# Minibinder side-chain swaps against L-rhamnose mutarotase

The target was L-rhamnose mutarotase from Gammaproteobacteria, possibly just one domain of it. The site combined a greasy helical face near its N-terminus with a pocket lined by aromatic residues.

Target sequence: MGGFLVRDLLEFIRFIAMKKIAFVMQLKAGFEMEYKKRHDEIWPELVEELKSAGIEDYSIYLHRQTLQLFAVLKRTENHGMDELPQRTAMQKWWAYMADIMDTAADKSPKTTQLQPVFHLD

Starting 89-residue binder: QTLAERMKREVKRAALAAKNEDEMVRNVLRSLERNIDRAERREGPEGEVARELRELARIIREEDRQRQERLARAARAAANGEGPRRAAI

Modelled complex:
Amino acid sequence: MGGFLVRDLLEFIRFIAMKKIAFVMQLKAGFEMEYKKRHDEIWPELVEELKSAGIEDYSIYLHRQTLQLFAVLKRTENHGMDELPQRTAMQKWWAYMADIMDTAADKSPKTTQLQPVFHLD
Amino acid sequence: QTLAERMKREVKRAALAAKNEDEMVRNVLRSLERNIDRAERREGPEGEVARELRELARIIREEDRQRQERLARAARAAANGEGPRRAAI
């Protein structure tokens, strides 16, 4: 363990390395309330897997006219997101949600990655 | 302001100037090397500031090595662009 100078600089460096990620998913027509209900009842097991993967401050916003779902989250640099598809809870959630969302071949929601263009602290 | 506070500001500025994490690590290590040299000239090689900055450089290099291993493993396991989809709910 280093002194105060080392700890302060490490904390700062680790903080700015945390990455904010944004992407878009697509909800099927008629399922706005169902999407919210399922997330209000999100499985504690899935929440634990997401947090263990280094995900924080995860928010999803619905654009009602297009049914696009805008997701924003923070991810730690030591994240385990690449391993999430191998987790049973994640696979079950995707299968559960597949009837109301546009999905890829593995039943995960189709996503469009968003490019950051502005940040203000 | 103390020598330590000035050096801390310089390292933080170097970190903030980077556009990605690889550049951040390079900028921080370069700034640390300059400030270690300065601290050694002012207080000798066994001075407290120089020792602390060398320890910080060691930690950052080790964490970067671990990050590079993680990124290499992820690249072998999955195609680029699939990361955000992996957390979609």

The binder's three helices lay against target Leu5, Val6, Leu9, Leu10, Phe12 and Ile13, while its C-terminal tail reached target Phe23, His39, Tyr58 and Trp93. All structures and outcomes here came from computational prediction, so real binding may differ.

Each variant was compared with the working design, meaning the best so far. Swaps always refer to binder residues.

## Leu56Glu, Ile59Val, Pro84Ala

Carrying these swaps, the binder was predicted to attach less firmly. No reliable pose emerged. In helix 3, Leu56 had covered target Val6, Leu9 and Leu10, and Ile59 had met Leu10, while the tail's Pro84 only grazed the target. Burying a charge on that greasy patch was a plausible culprit, though untested alone.

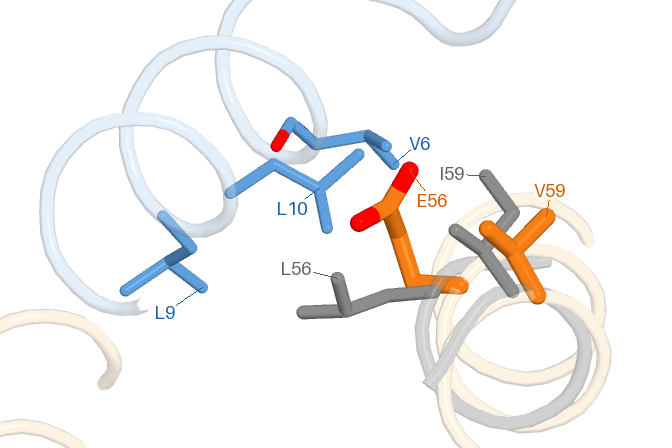
Leu56Glu and Ile59Val overlaid on the earlier pose by target Val6, Leu9 and Leu10, with old side chains gray, new ones orange and target residues blue. Only one of the repeated predictions is pictured each time, with dashes for its possible hydrogen bonds; some don't hold up in repeat predictions, and the text doesn't count them.

## Glu63Leu

The predicted consequence for complex formation was a gain. This helix 3 position traded its salt bridge with target Arg14 for glancing contact with Leu10 and Asn78, which hardly explained the result. New salt bridges elsewhere, binder Glu21 to target Lys19 and binder Arg67 to target Glu77, may have helped. This became the working design.

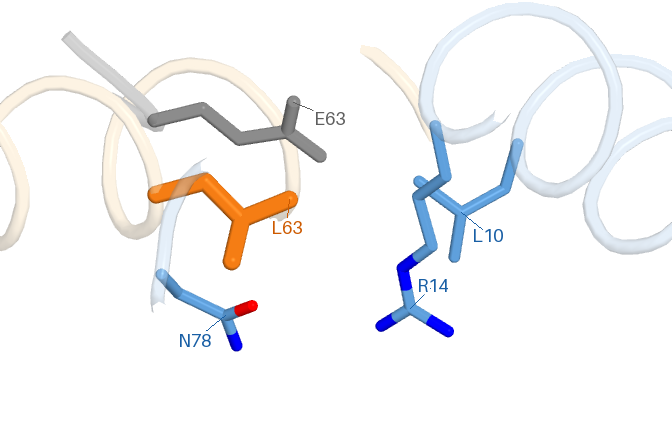
Glu63Leu beside target Leu10, Arg14 and Asn78.

## Leu16Ala, Ile59Met, Arg85Pro

My read on this variant was a probable large loss in predicted affinity. The model could not place it confidently. Leu16 in helix 1 had rested on target Phe12, Ile59 on Leu10, and Arg85 on Asp82. Alanine offers less hydrophobic surface and proline restricts the backbone, but the effects could not be separated.

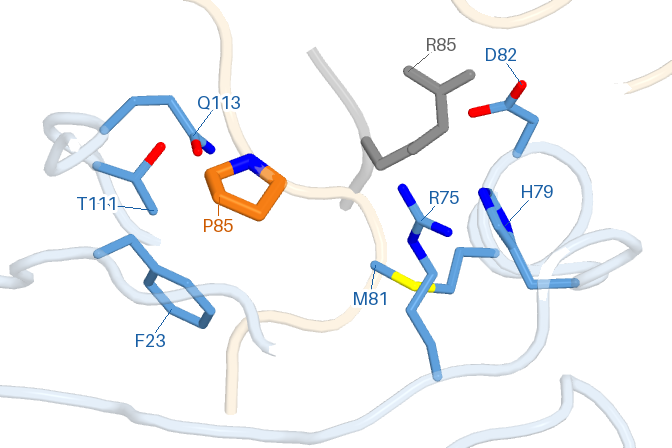
Arg85Pro near target Phe23, Met81 and Asp82.

## Leu16Met, Ala88Leu, Ile89Leu

These swaps lowered the computed affinity. Met16 still met target Phe12. At the tail's tip, Leu88 added target Thr111 to its contacts, and Leu89 exchanged target Ile60 for Ile42 and Leu46. Both kept their backbone hydrogen bonds, so the contacts offered no clear explanation.

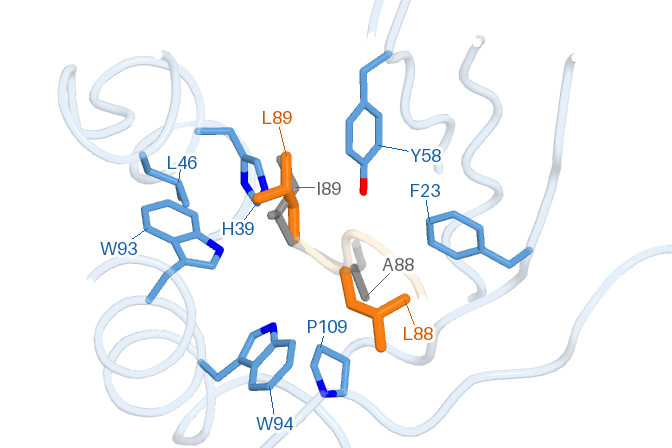
Ile89Leu and Ala88Leu among target Phe23, His39, Tyr58, Trp93 and Trp94.

## Ala87Leu

Edited this way, the binder was expected to bind less strongly. The backbone hydrogen bond to target Tyr58 survived, while the side chain left Met81 for Ile21, Phe23 and Leu73. Binder Glu21 also lost target Lys19. Leucine's longer reach may have shifted the fit unfavorably.

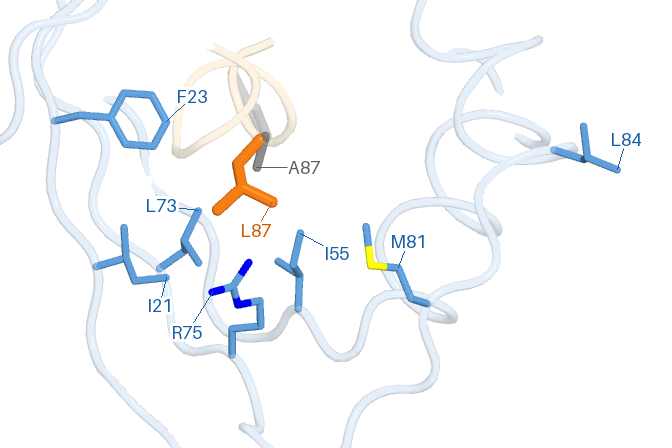
Ala87Leu near target Ile21, Phe23, Leu73 and Met81.

## Glu52Thr

In silico, affinity fell far below the working design's. No dependable pose remained. From helix 3, Glu52 had hydrogen-bonded to the backbone of target Gly3 and Leu5 and lain against Val6. A carboxylate suits the exposed amides at the start of a helix, and short, neutral threonine probably could not stand in.

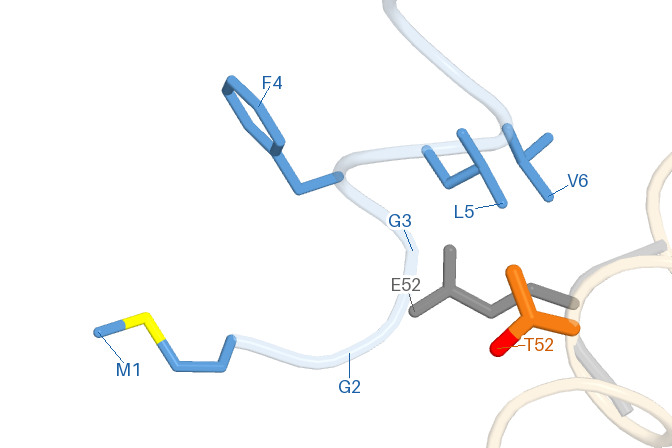
Glu52Thr overlaid on the earlier pose by target Gly3, Leu5 and Val6.

## Lys8Arg, Glu21Ala, Leu56Phe

With these swaps, attachment was predicted to be far weaker. The binder's placement became uncertain. Lys8 in helix 1 had paired with target Asp8, and Glu21 in helix 2 with Lys19. Arginine kept the charge, alanine removed one, and phenylalanine may have crowded target Val6, Leu9 and Leu10.

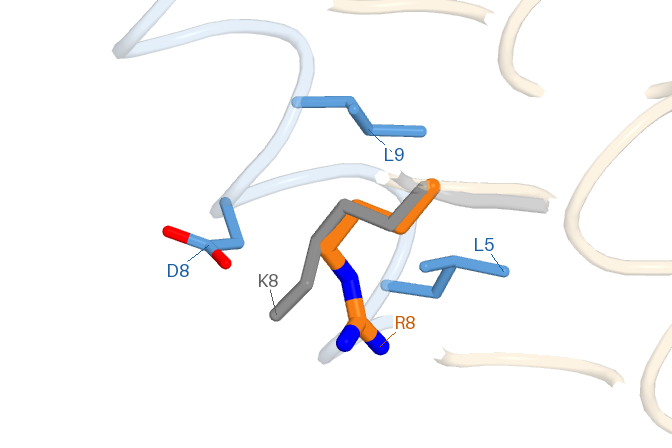
Lys8Arg overlaid on the earlier pose by target Leu5, Asp8 and Leu9.

## Ala15Leu, Leu56Phe, Pro84Ile

The modelled effect on complex formation was a large loss. Again, no pose was trustworthy. Ala15 in helix 1 had skimmed target Phe12 and Ile16, and Pro84 had leaned on Gln113. Phe56 was shared with the previous variant, making its bulk a suspect without proving it.

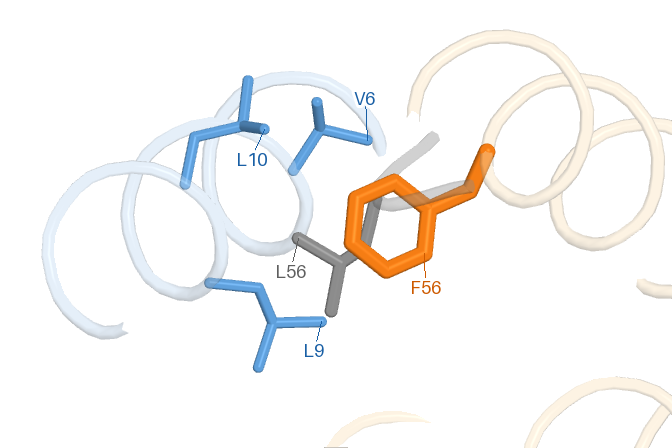
Leu56Phe beside target Val6, Leu9 and Leu10.

## Glu21Asp

I read this as a probable loss in predicted affinity. Asp21 kept the salt bridge with target Lys19 but no longer lay against that side chain, and it stayed near the like-charged Glu77. Shortening apparently cost packing without relieving repulsion.

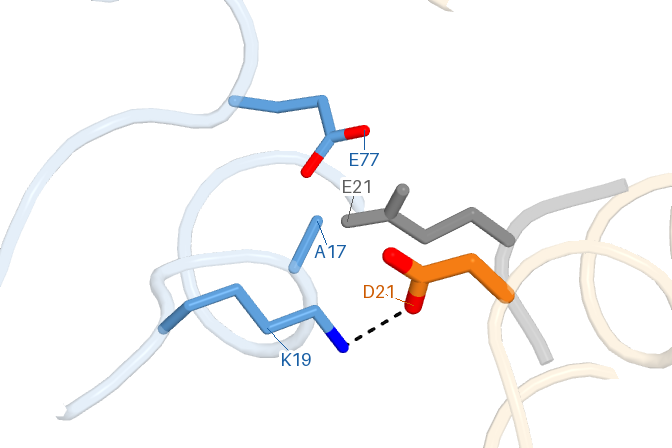
Glu21Asp near target Ala17, Lys19 and Glu77.

## Val11Glu, Arg67Thr, Arg86Thr

This set sharply lowered the modelled affinity. It gave no credible pose. Val11 in helix 1 had touched target Leu9, Arg67 in helix 3 had paired with Glu77, and Arg86 had rested on Pro85. Adding a charge beside leucine or removing the salt bridge could each have hurt.

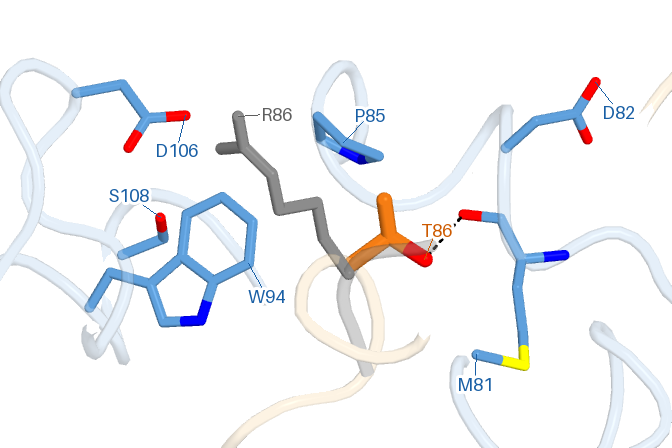
Arg86Thr near target Met81, Asp82 and Pro85.

## Leu16Met, Glu21Asp, Arg85Tyr

So edited, the binder was expected to hold less strongly. Met16 kept target Phe12, and Asp21 again bridged to Lys19 without packing. Tyr85 left target Asp82 for Ile21, Phe23, Thr111 and Gln113, hydrogen-bonding to the last. Since Glu21Asp had lost ground alone, tyrosine's own effect stayed unclear.

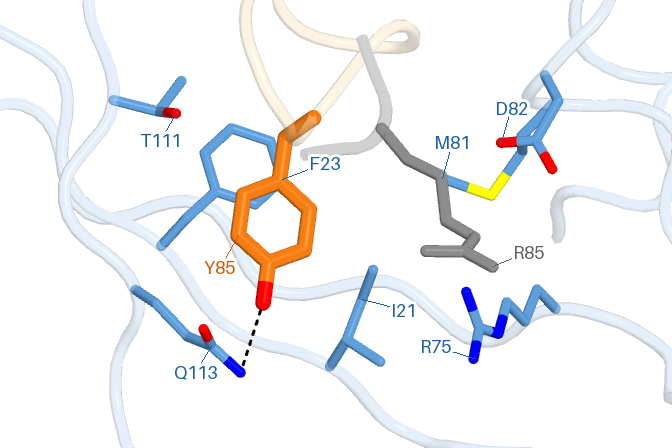
Arg85Tyr among target Ile21, Phe23, Thr111 and Gln113.

## Leu53Tyr

Computed affinity declined steeply relative to the working design. The model found no convincing placement. Leu53 in helix 3 had nestled against target Leu5, and a larger ring with a polar tip probably did not fit there.

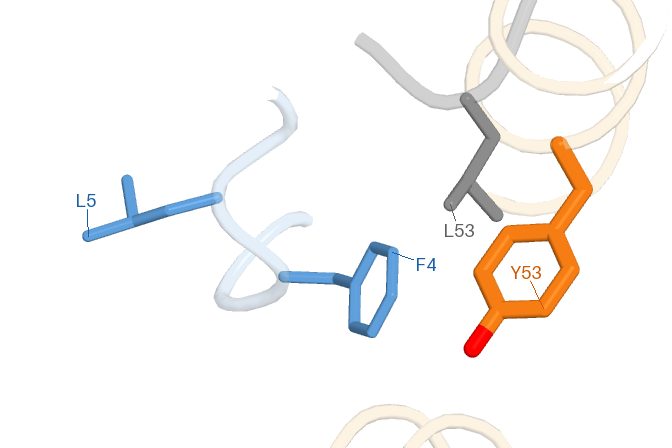
Leu53Tyr beside target Phe4 and Leu5.

## Leu56Val, Leu63Glu, Arg86Leu

Carrying this trio, the binder was predicted to attach far more firmly. Val56 kept target Val6 and Leu9, while binder Ile60 picked up the Leu10 contact it gave up. Glu63 returned, restoring the salt bridge with target Arg14. Leu86 moved from target Pro85 to Phe23 and Gln113, putting a nonpolar side chain against an aromatic ring.

No swap could be credited alone. The gain came even though binder Glu21 lost target Lys19, so that pairing looked dispensable. All three swaps entered the working design.

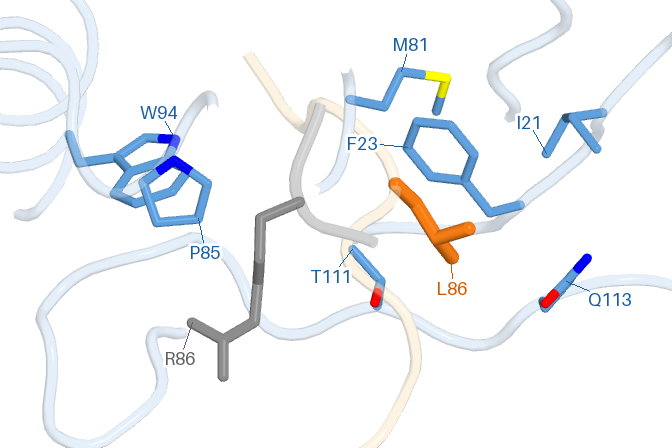
Arg86Leu near target Phe23, Pro85 and Gln113.

## Arg70Asn, Leu86His, Ala87Ser

The forecast for complex formation was a large loss. In helix 3, Asn70 traded contact with target His79 for a hydrogen bond to Glu77's backbone. His86 left target Phe23 and Gln113 and merely brushed other residues, while Ser87 kept the backbone bond to Tyr58. A more polar tail probably suited the greasy pocket poorly.

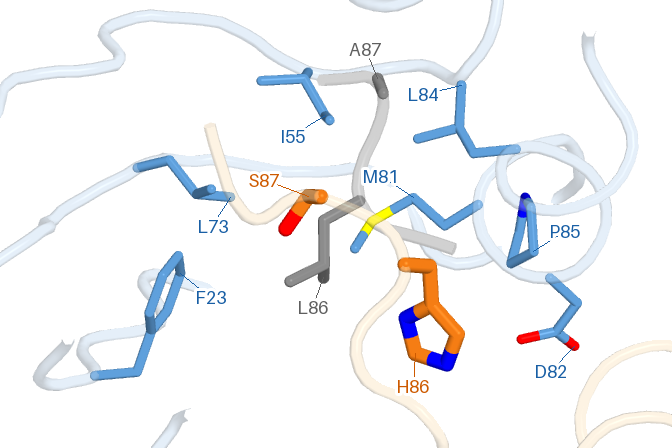
Leu86His and Ala87Ser near target Phe23, Ile55 and Met81, with the old binder overlaid on the new pose.

## Ala57Arg, Ile60Val, Ala87Pro

My read here was a probable gain in predicted affinity. In helix 3, position 57 made no lasting target contact before or after, and Val60 loosened its hold on target Leu10 and Ile13. Pro87 kept the backbone bond to target Tyr58 and added packing against Phe23, Ile55, Tyr58, Leu73 and Met81.

Its compact ring may have filled the pocket and stiffened the tail as leucine could not, though it was never tested alone. All three swaps were kept.

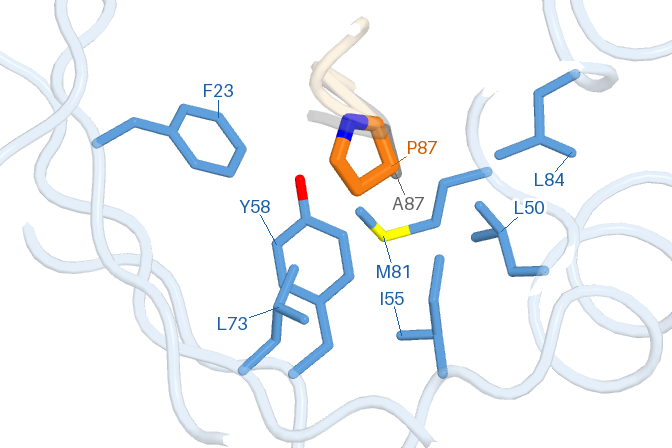
Ala87Pro among target Phe23, Ile55, Tyr58, Leu73 and Met81.

## Arg13Gln

This swap left the predicted affinity about unchanged. Neither side chain made steady target contact from this helix 1 position, which probably explained the indifference. The working design kept arginine.

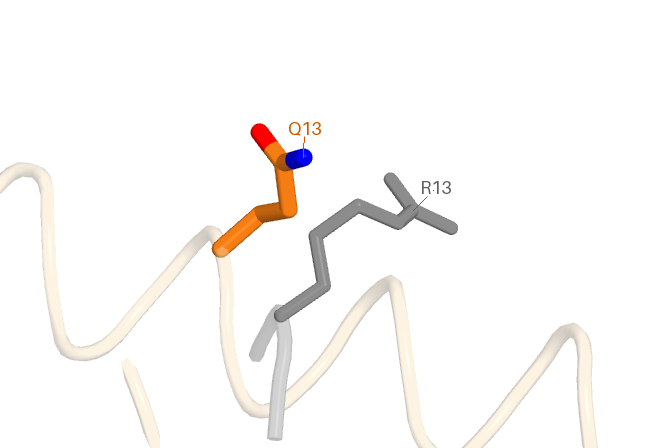
Arg13Gln, with no target residue close enough to draw.

## The final design

The best design carried Leu56Val, Ala57Arg, Ile60Val, Arg86Leu and Ala87Pro. It was predicted to bind far better than the start, with a confidently modelled interface.

Final sequence: QTLAERMKREVKRAALAAKNEDEMVRNVLRSLERNIDRAERREGPEGEVARELREVRRIVREEDRQRQERLARAARAAANGEGPRLPAI

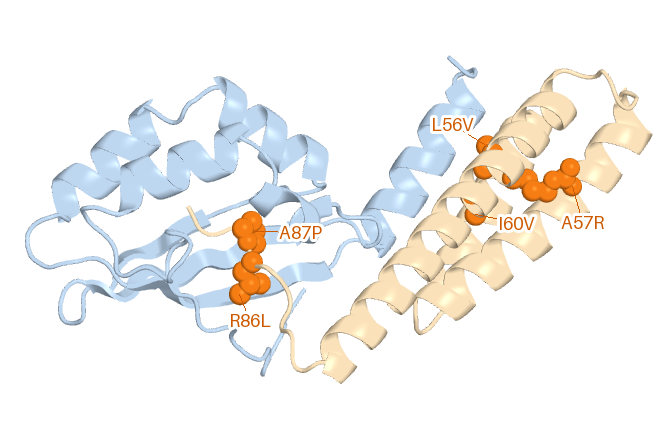
The final complex, with the target pale blue, the binder pale orange and side chains that differ from the start as orange spheres.

## What this target wants

On the target's helical face, the predictions favored modest aliphatic side chains at binder Val11, Leu16, Leu53, Val56 and Ile59. Around them, binder Lys8 and Lys12 paired with target Asp8, and binder Glu63 with target Arg14, although position 63 had also accepted leucine. Binder Glu52, at the start of the target helix, was best left alone.

In the pocket, they favored a nonpolar tail, with Leu86 against target Phe23, compact Pro87, small Ala88 and Ile89. Its backbone hydrogen-bonded to target His39, Tyr58, Trp93 and Trp94.

The clearest swaps to avoid, each tested alone, were Glu52Thr and Leu53Tyr, followed by Ala87Leu and Glu21Asp. Evidence from combined swaps also argued against charge at 11 or 56, an aromatic ring at 56, and histidine at 86 with serine at 87. Above all, the predictions favored side chains that fit their space, since extra contacts alone did not ensure a gain.